The target is the archaeal sulfur carrier protein CysO: MVIVRLATPLRKFSGGKPEIKTEGSTVREVIDNIEAKSPGFADKILDDSDIKQFINIFHNNEDIRFQKGIDTEIKPDDVLSILPAVSGG

The starting design is a 76-residue minibinder: GPKEDKKLLKLLDILLKVIEKDPKYWEKEYPVEVMYLKSLLPKSEKEKVNAMKSFVKFDPEFVEIAIKYYKKNIAQ

Here is the predicted structure of the unmutated complex.
């Protein structure tokens, strides 16, 4: 199970909780699994199957854009953090 | 401008003071916001200002909650 932490504006997709657990071996799969349980999530996160420019996703506190992006591989008990903010310079 | 930049830097200082007053609570209830704000500490003033502009725009509810806490529990 992957730990997914959502910033306050995204918490309707976690039932108002700061984090949820879900399955997935990539960021893409995790997003798809959240979407299946909470329709509308992918529309907030993705543009044409890639992450929106003003959405930041961190895998174990590192921006996934410096990893494999949406295809970043995830192990059990890894942490994703998702927030709508402009990435710092 | 410079006046707006000072306000944003002051806001970051306030939010960090809020977190430090009760780190266990804020880290548990707002882990993403805490992680993001702490990540700004080593950044330049320009980077902090740009990040804070974005943060206030996209997460105003957290800012409101934290400012209320600051006024009640920290500001004297």
């Amino acid at each position: 199970m992957v730990i997914v932490r959502l910033a306050t504006p995204l918490r309707k997709f976690s039932g108002g909780k700061p984090e949820i657990k879900t399955e997935g071996s990539t960021v893409r799969e995790v997003i798809d699994n959240i979407e299946a349980k909470s329709p509308g999530f992918a529309d907030k996160i993705l543009d044409d199957s890639d992450i929106k420019q003003f959405i930041n996703i961190f895998h174990n506190n590192e921006d996934i854009r410096f990893q494999k992006g949406i295809d970043t591989e995830i192990k059990p008990d890894d942490v994703l953090s998702i927030l709508p903010a402009v990435s710092g310079g | 401008g410079p006046k707006e930049d000072k306000k944003l830097l002051k806001l970051l200082d306030i939010l960090l003071k809020v977190i430090e007053k009760d780190p266990k609570y804020w880290e548990k209830e707002y882990p993403v916001e805490v992680m993001y704000l702490k990540s700004l500490l080593p950044k330049s003033e320009k980077e902090k200002v740009n990040a804070m502009k974005s943060f206030v725009k996209f997460d105003p509810e957290f800012v409101e909650i934290a400012i209320k806490y600051y006024k009640k529990n920290i500001a004297q």

The site spans the target's strand residues R5, L6, F58, S81, L83 and P84, the helical T8, P9 and R11, and the loop residues A7, P18, F54, A85 and V86. The binder's third helix lies across it, presenting P31, V32, E33, M35 and Y36, with S54, F58 and D59 contributing from farther along the chain. Every structure, gain, loss and neutral effect described here is a computational estimate, not a measurement.

Mutations are always in the binder, and each variant is compared with the parent, the best design up to that point.

What does E29F/Y36F/F62M do to the starting design?

Result: The variant ranks lower. Position 29 keeps its backbone hydrogen bond to target R11, but binder Y30 loses its contact with that arginine. F36 still lies against target L83 and A85, adding F58 and S87, while M62 gives up a faint contact with target T8. No single mutation can be blamed.

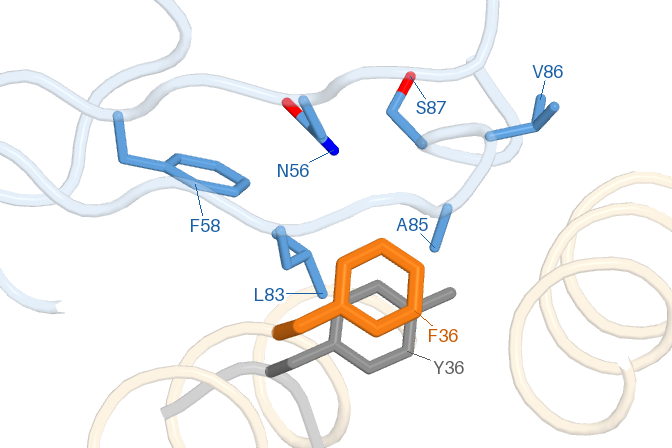
Y36F near target F58, L83, A85 and S87, with the old side chain gray, the new one orange and target residues blue. These views use one predicted model apiece and draw its polar contacts as dashes; the text goes by what most predictions agree on, which may be fewer bonds.

How does E29F/S54G fare?

Result: It outperforms the parent in silico and takes its place. The hydrogen bond to target R11 survives, since it uses the backbone of residue 29. Glycine gives up serine's backbone hydrogen bond and packing with target V86, and now only grazes it. The contacts do not explain the gain.

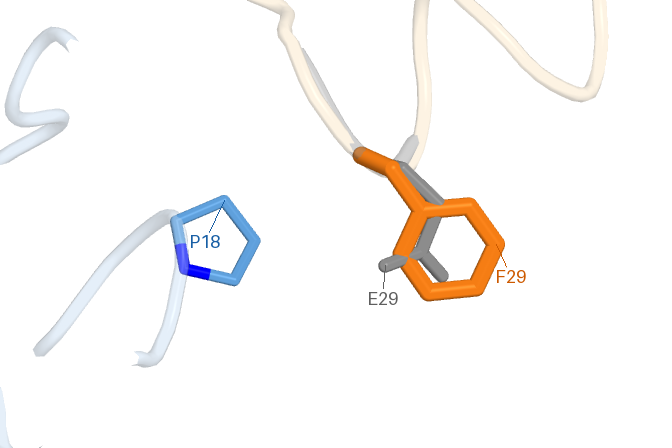
E29F beside target P18.

What follows from P31K/V32M?

Result: This is expected to be a much weaker binder, with no reliable placement on the target. In the parent, P31 rests on target R5 and P18, and V32 nestles among R5, L6, A7, S81 and L83. Lysine may be repelled by R5, and methionine may be too long for valine's niche.

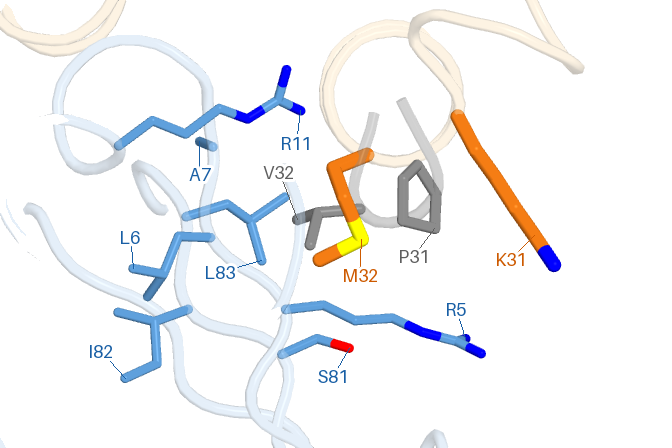
V32M and P31K near target R5, L6, A7 and L83.

What is the effect of E33P/G54N?

Result: It is computed to be strongly unfavorable, and the binding mode becomes uncertain. Binder E33 hydrogen-bonds to the backbone and side chain of target T8 and forms a salt bridge with R11. Proline can do neither and may distort the helix. The effect of N54, replacing the glycine near target V86, cannot be separated out.

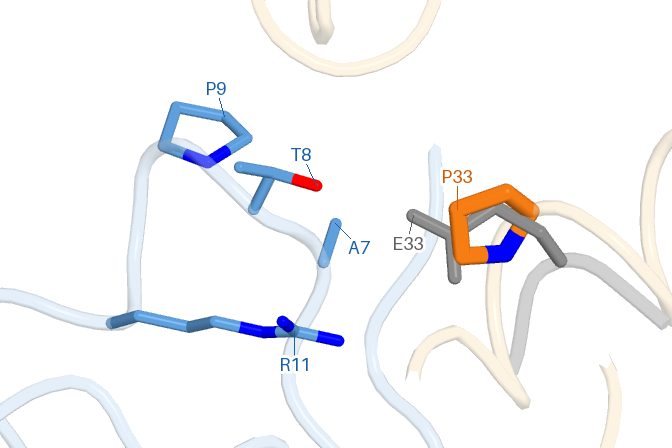
E33P beside target A7, T8, P9 and R11.

How does D59Y/E61Y compare?

Result: It ranks about level with the parent, which stays. Whereas D59 rested only on target P9, Y59 covers A7, P9 and P84 and hydrogen-bonds to the P84 backbone. Y61, however, loses the glutamate's contact with target T8. Elsewhere, binder Y30 gains target T8, M35 gains S81 and Y36 loses F58. These changes may cancel.

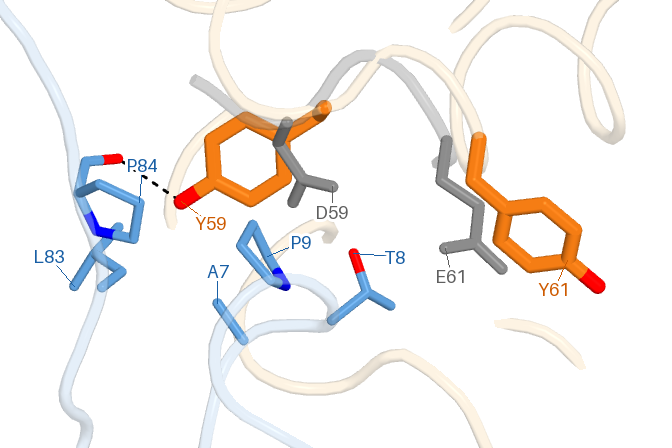
D59Y and E61Y near target A7, T8, P9 and P84.

What happens with Y36F/E61Y?

Result: The pair is predicted to destabilize the complex greatly. F36 keeps target L83 and A85 but loses F58, Y61 stays against target T8, and binder M35 gains target S81. Such modest shifts hardly account for the drop, though a second setback involving Y36F suggests that the hydroxyl matters.

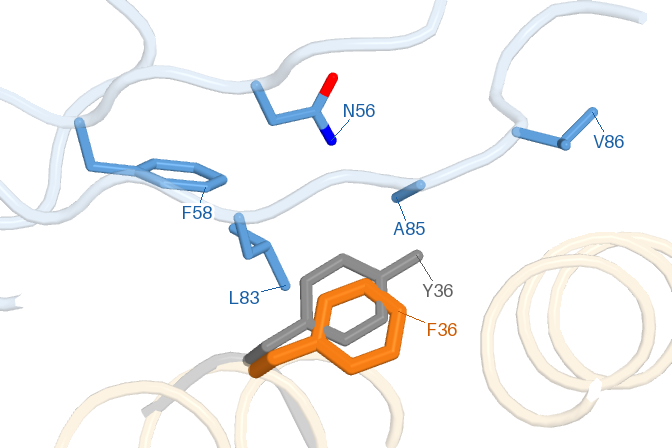
Y36F among target F58, L83, A85 and V86.

Where does Y30A/V32D/M35K rank?

Result: It ranks far lower, and no dependable complex emerges. Binder Y30 only brushed target T8 and R11, but V32 sat between target A7 and L83, and M35 lay on target F58. Placing charges against those nonpolar groups probably costs more in lost hydration than it returns.

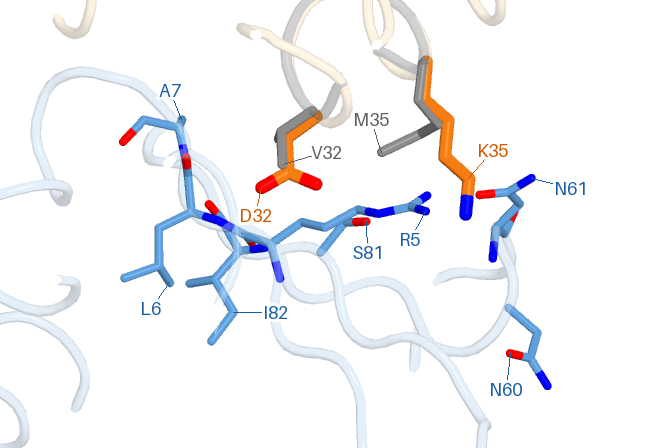
V32D and M35K, overlaid on the parent's pose, near target R5, L6, A7 and S81.

What does E33I/F58W do?

Result: The variant underperforms badly in silico, leaving its position on the target unresolved. Isoleucine cannot reproduce the glutamate's polar bonds to target T8 and R11. Tryptophan may also crowd target F54, P84 and A85, where the binder's F58 sat.

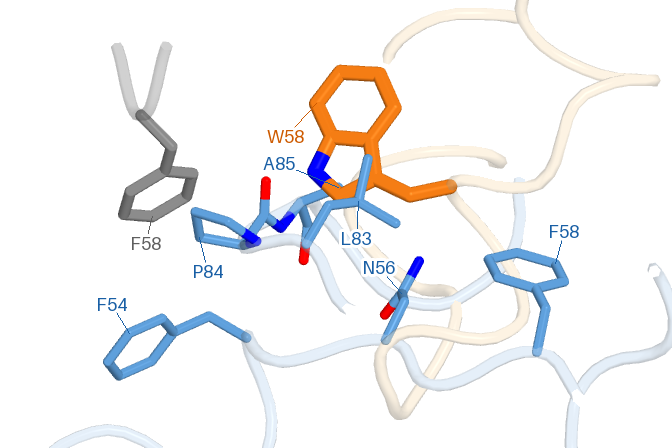
F58W, overlaid on the parent's pose, near target F54, P84 and A85.

How does K28V/V32Q turn out?

Result: A much weaker binder is expected, without a trustworthy pose. Binder K28 had only a glancing contact with target P18, so the likelier cause is at 32, where a longer, polar glutamine replaces the compact valine against target L6, A7 and L83.

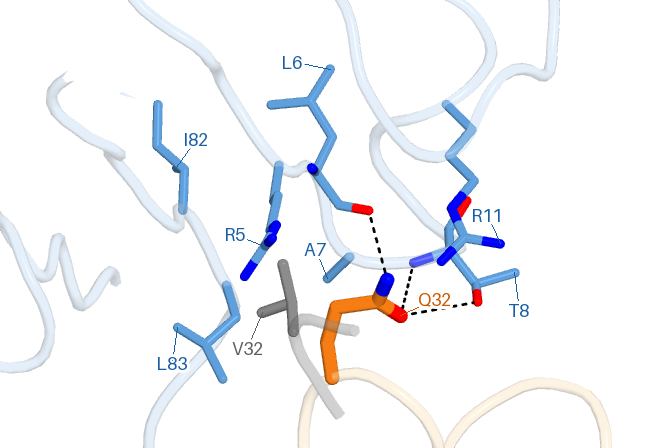
V32Q among target R5, L6, A7 and L83.

What comes of P31F/F62S?

Result: It is computed to be highly unfavorable, and the binder finds no clear placement. Proline suits the start of a helix and fits against target R5 and P18, where phenylalanine may be too bulky. Binder F62 scarcely reached target T8, but shrinking it to serine could weaken the binder's own packing.

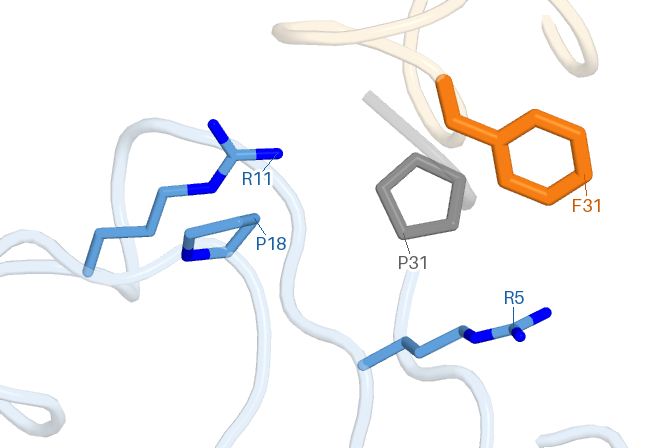
P31F near target R5, R11 and P18.

What is the effect of L41K/G54F/D59Y?

Result: The combination is predicted to stabilize the complex and becomes the parent. Where glycine only grazed target V86, the new phenylalanine covers target F54, P84, A85 and V86. Y59 again extends from target P9 to A7 and P84, bonding to the P84 backbone. Position 41 has no lasting target contact before or after.

Binder Y30 gains target T8, while binder V32, Y36 and F58 lose target S81, F58 and F54, respectively. Burying nonpolar surface under the new rings plausibly outweighs these losses. D59Y was neutral alongside E61Y, so G54F may matter more, but neither is isolated.

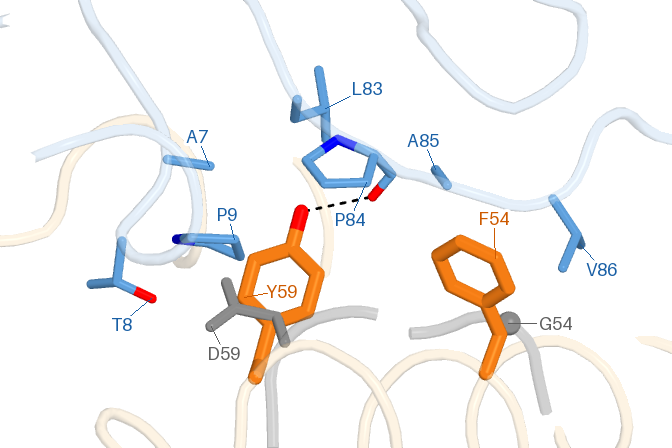
D59Y and G54F near target A7, P9, P84, A85 and V86.

How does P31I/Y36F fare?

Result: It ranks far below the parent, with no credible binding mode. Isoleucine replaces the proline against target R5 and P18, and the ring on target L83 and A85 loses its hydroxyl. Both positions have featured in earlier setbacks, so either could be responsible.

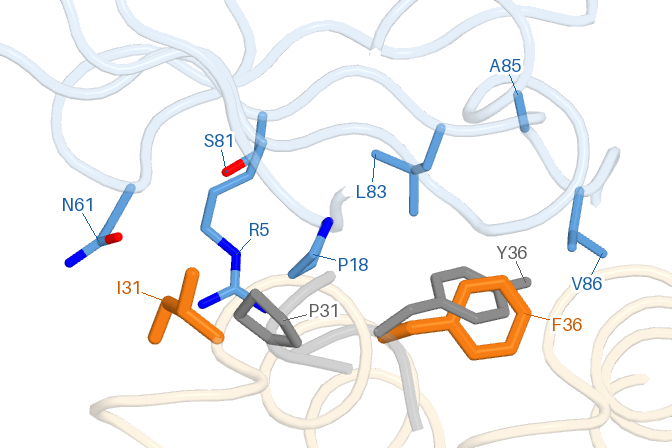
P31I and Y36F near target R5, P18, L83 and A85.

What does P31Y/F54Y do?

Result: Predicted binding is much weaker, and the pose is uncertain. Another large side chain replaces proline beside target R5 and P18. At binder position 54, tyrosine adds a hydroxyl that may lack a partner on the nonpolar patch around target P84, A85 and V86.

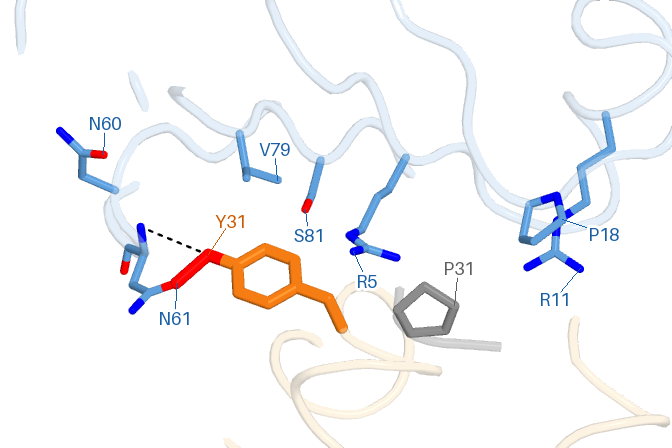
P31Y near target R5, R11 and P18.

What happens with K28M/F58Y?

Result: This variant underperforms by a wide margin in silico. Before and after, binder residue 28 just brushes target P18 and binder residue 58 just brushes target P9. Only the contact between binder Y30 and target T8 disappears, which explains little. The added hydroxyl might disturb the binder's own packing.

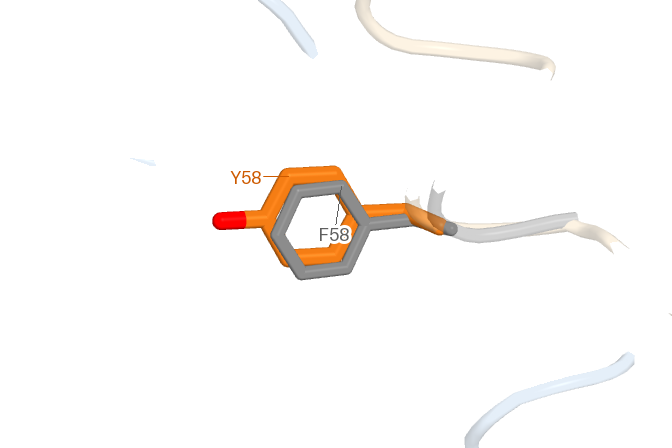
F58Y, with no target residue close enough to be drawn.

Where does K28N/F29T/E33R rank?

Result: It ranks much lower, and no convincing complex forms in the model. Binder residue 28 is peripheral, and 29 bonds to target R11 through its backbone. The charge reversal at 33 is the likeliest cause: arginine would repel target R11 and could not accept the hydrogen bonds that glutamate takes from T8.

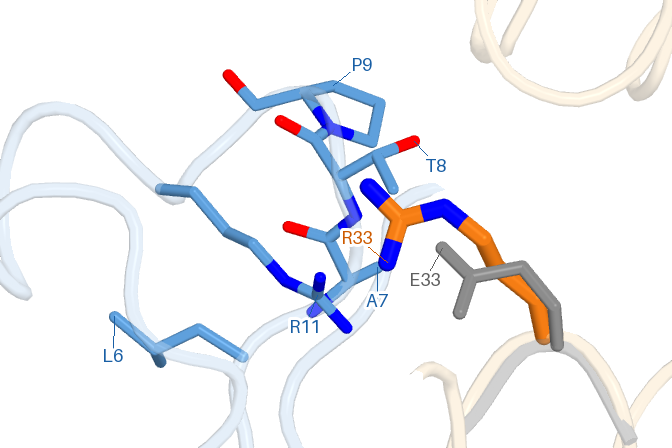
E33R, overlaid on the parent's pose, near target A7, T8 and R11.

What follows from F54Y/Y59R?

Result: The pair is predicted to be strongly destabilizing, with no settled pose. Arginine replaces the ring that covered target A7, P9 and P84 and bonded to the P84 backbone, bringing positive charge to a nonpolar surface. F54Y again puts a hydroxyl near target A85 and V86, and may share the blame.

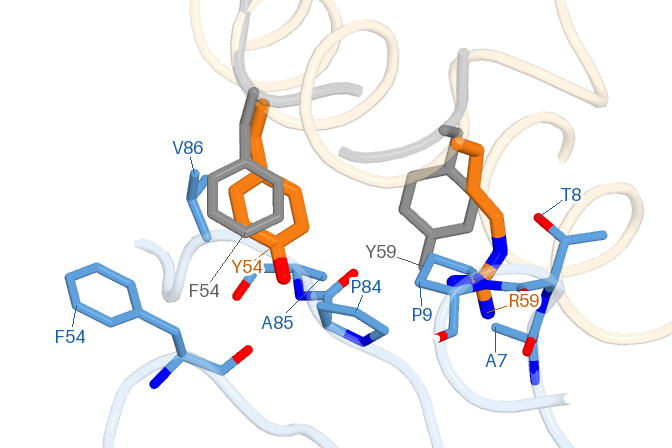
Y59R and F54Y, overlaid on the parent's pose, near target P9, F54, P84 and V86.

How does V32E/M35F compare?

Result: It is computed to be very unfavorable, and its placement is unreliable. Although target R5 is nearby, glutamate at 32 would have to bury its charge against target L6, A7 and L83. A rigid phenylalanine may also fit target F58 and S81 less readily than the flexible methionine.

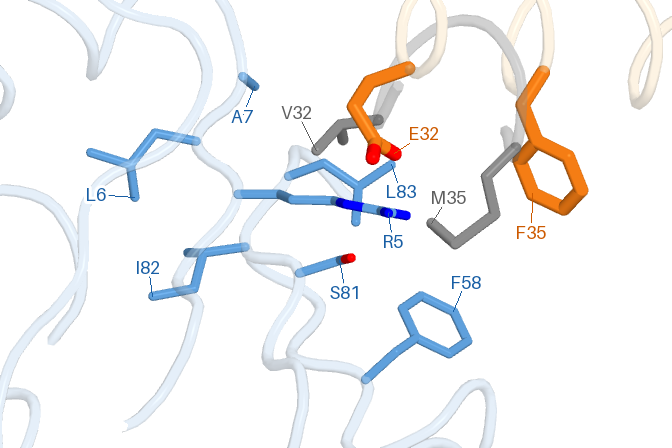
V32E and M35F near target R5, A7, F58, S81 and L83.

What is the effect of F29E/E33D?

Result: The variant is expected to be a stronger binder and replaces the parent. Position 29 returns to glutamate, keeping its backbone bond to target R11. The shorter D33 preserves the packing on target A7 and T8, the hydrogen bonds to T8 and the salt bridge with R11.

Binder V32 regains target S81, Y36 now hydrogen-bonds to the target V86 backbone, and F62 settles on target T8, which Y30 leaves. Aspartate may draw the helix closer, and E29 may complement the positive charge of target R11, but their contributions cannot be separated.

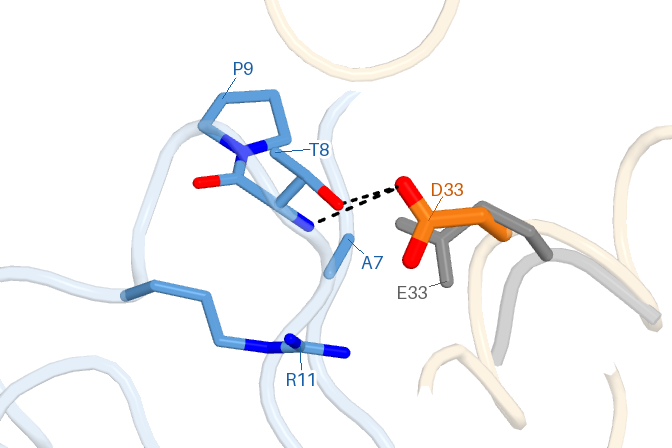
E33D beside target A7, T8, P9 and R11.

This last variant is the best overall. It has a confidently predicted interface and ranks far higher than the start, from which it differs by E33D/L41K/S54F/D59Y.

Its sequence is: GPKEDKKLLKLLDILLKVIEKDPKYWEKEYPVDVMYLKSLKPKSEKEKVNAMKFFVKFYPEFVEIAIKYYKKNIAQ

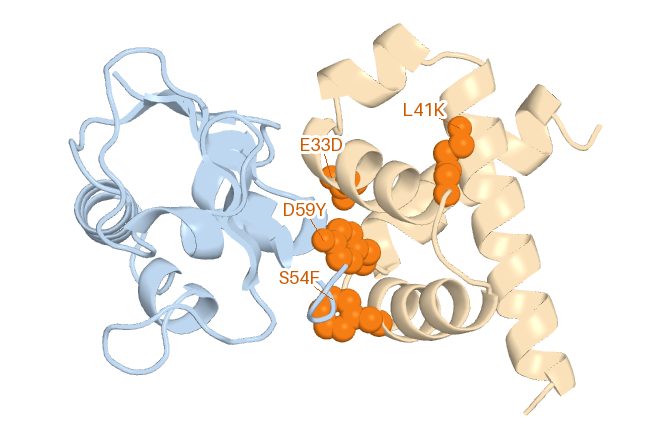
The final complex, with the target pale blue, the binder pale orange and side chains that differ from the start as orange spheres.

For CysO, the predictions favor a binder with an acid at 33, aspartate in the best design, to engage target T8 and R11. Beside it they favor a compact P31 against target R5 and P18, and a small, nonpolar V32 between target A7 and L83. A flexible M35 covers target F58 and L83, while Y36 lies on L83 and A85 and bonds to the V86 backbone. Phenylalanine at binder position 54 and tyrosine at 59 cover the nonpolar surface around target P9, P84, A85 and V86. Position 29 bonds through its backbone and accommodates either glutamate or phenylalanine.

The predictions disfavor larger side chains at 31, longer or polar ones at 32, and loss of the acid at 33. They also argue against removing the hydroxyl at 36, adding one at 54, enlarging binder F58 or placing arginine at 59. Because every variant combines mutations, these preferences are inferences, firmest at 31, 32 and 33, where several different replacements point the same way.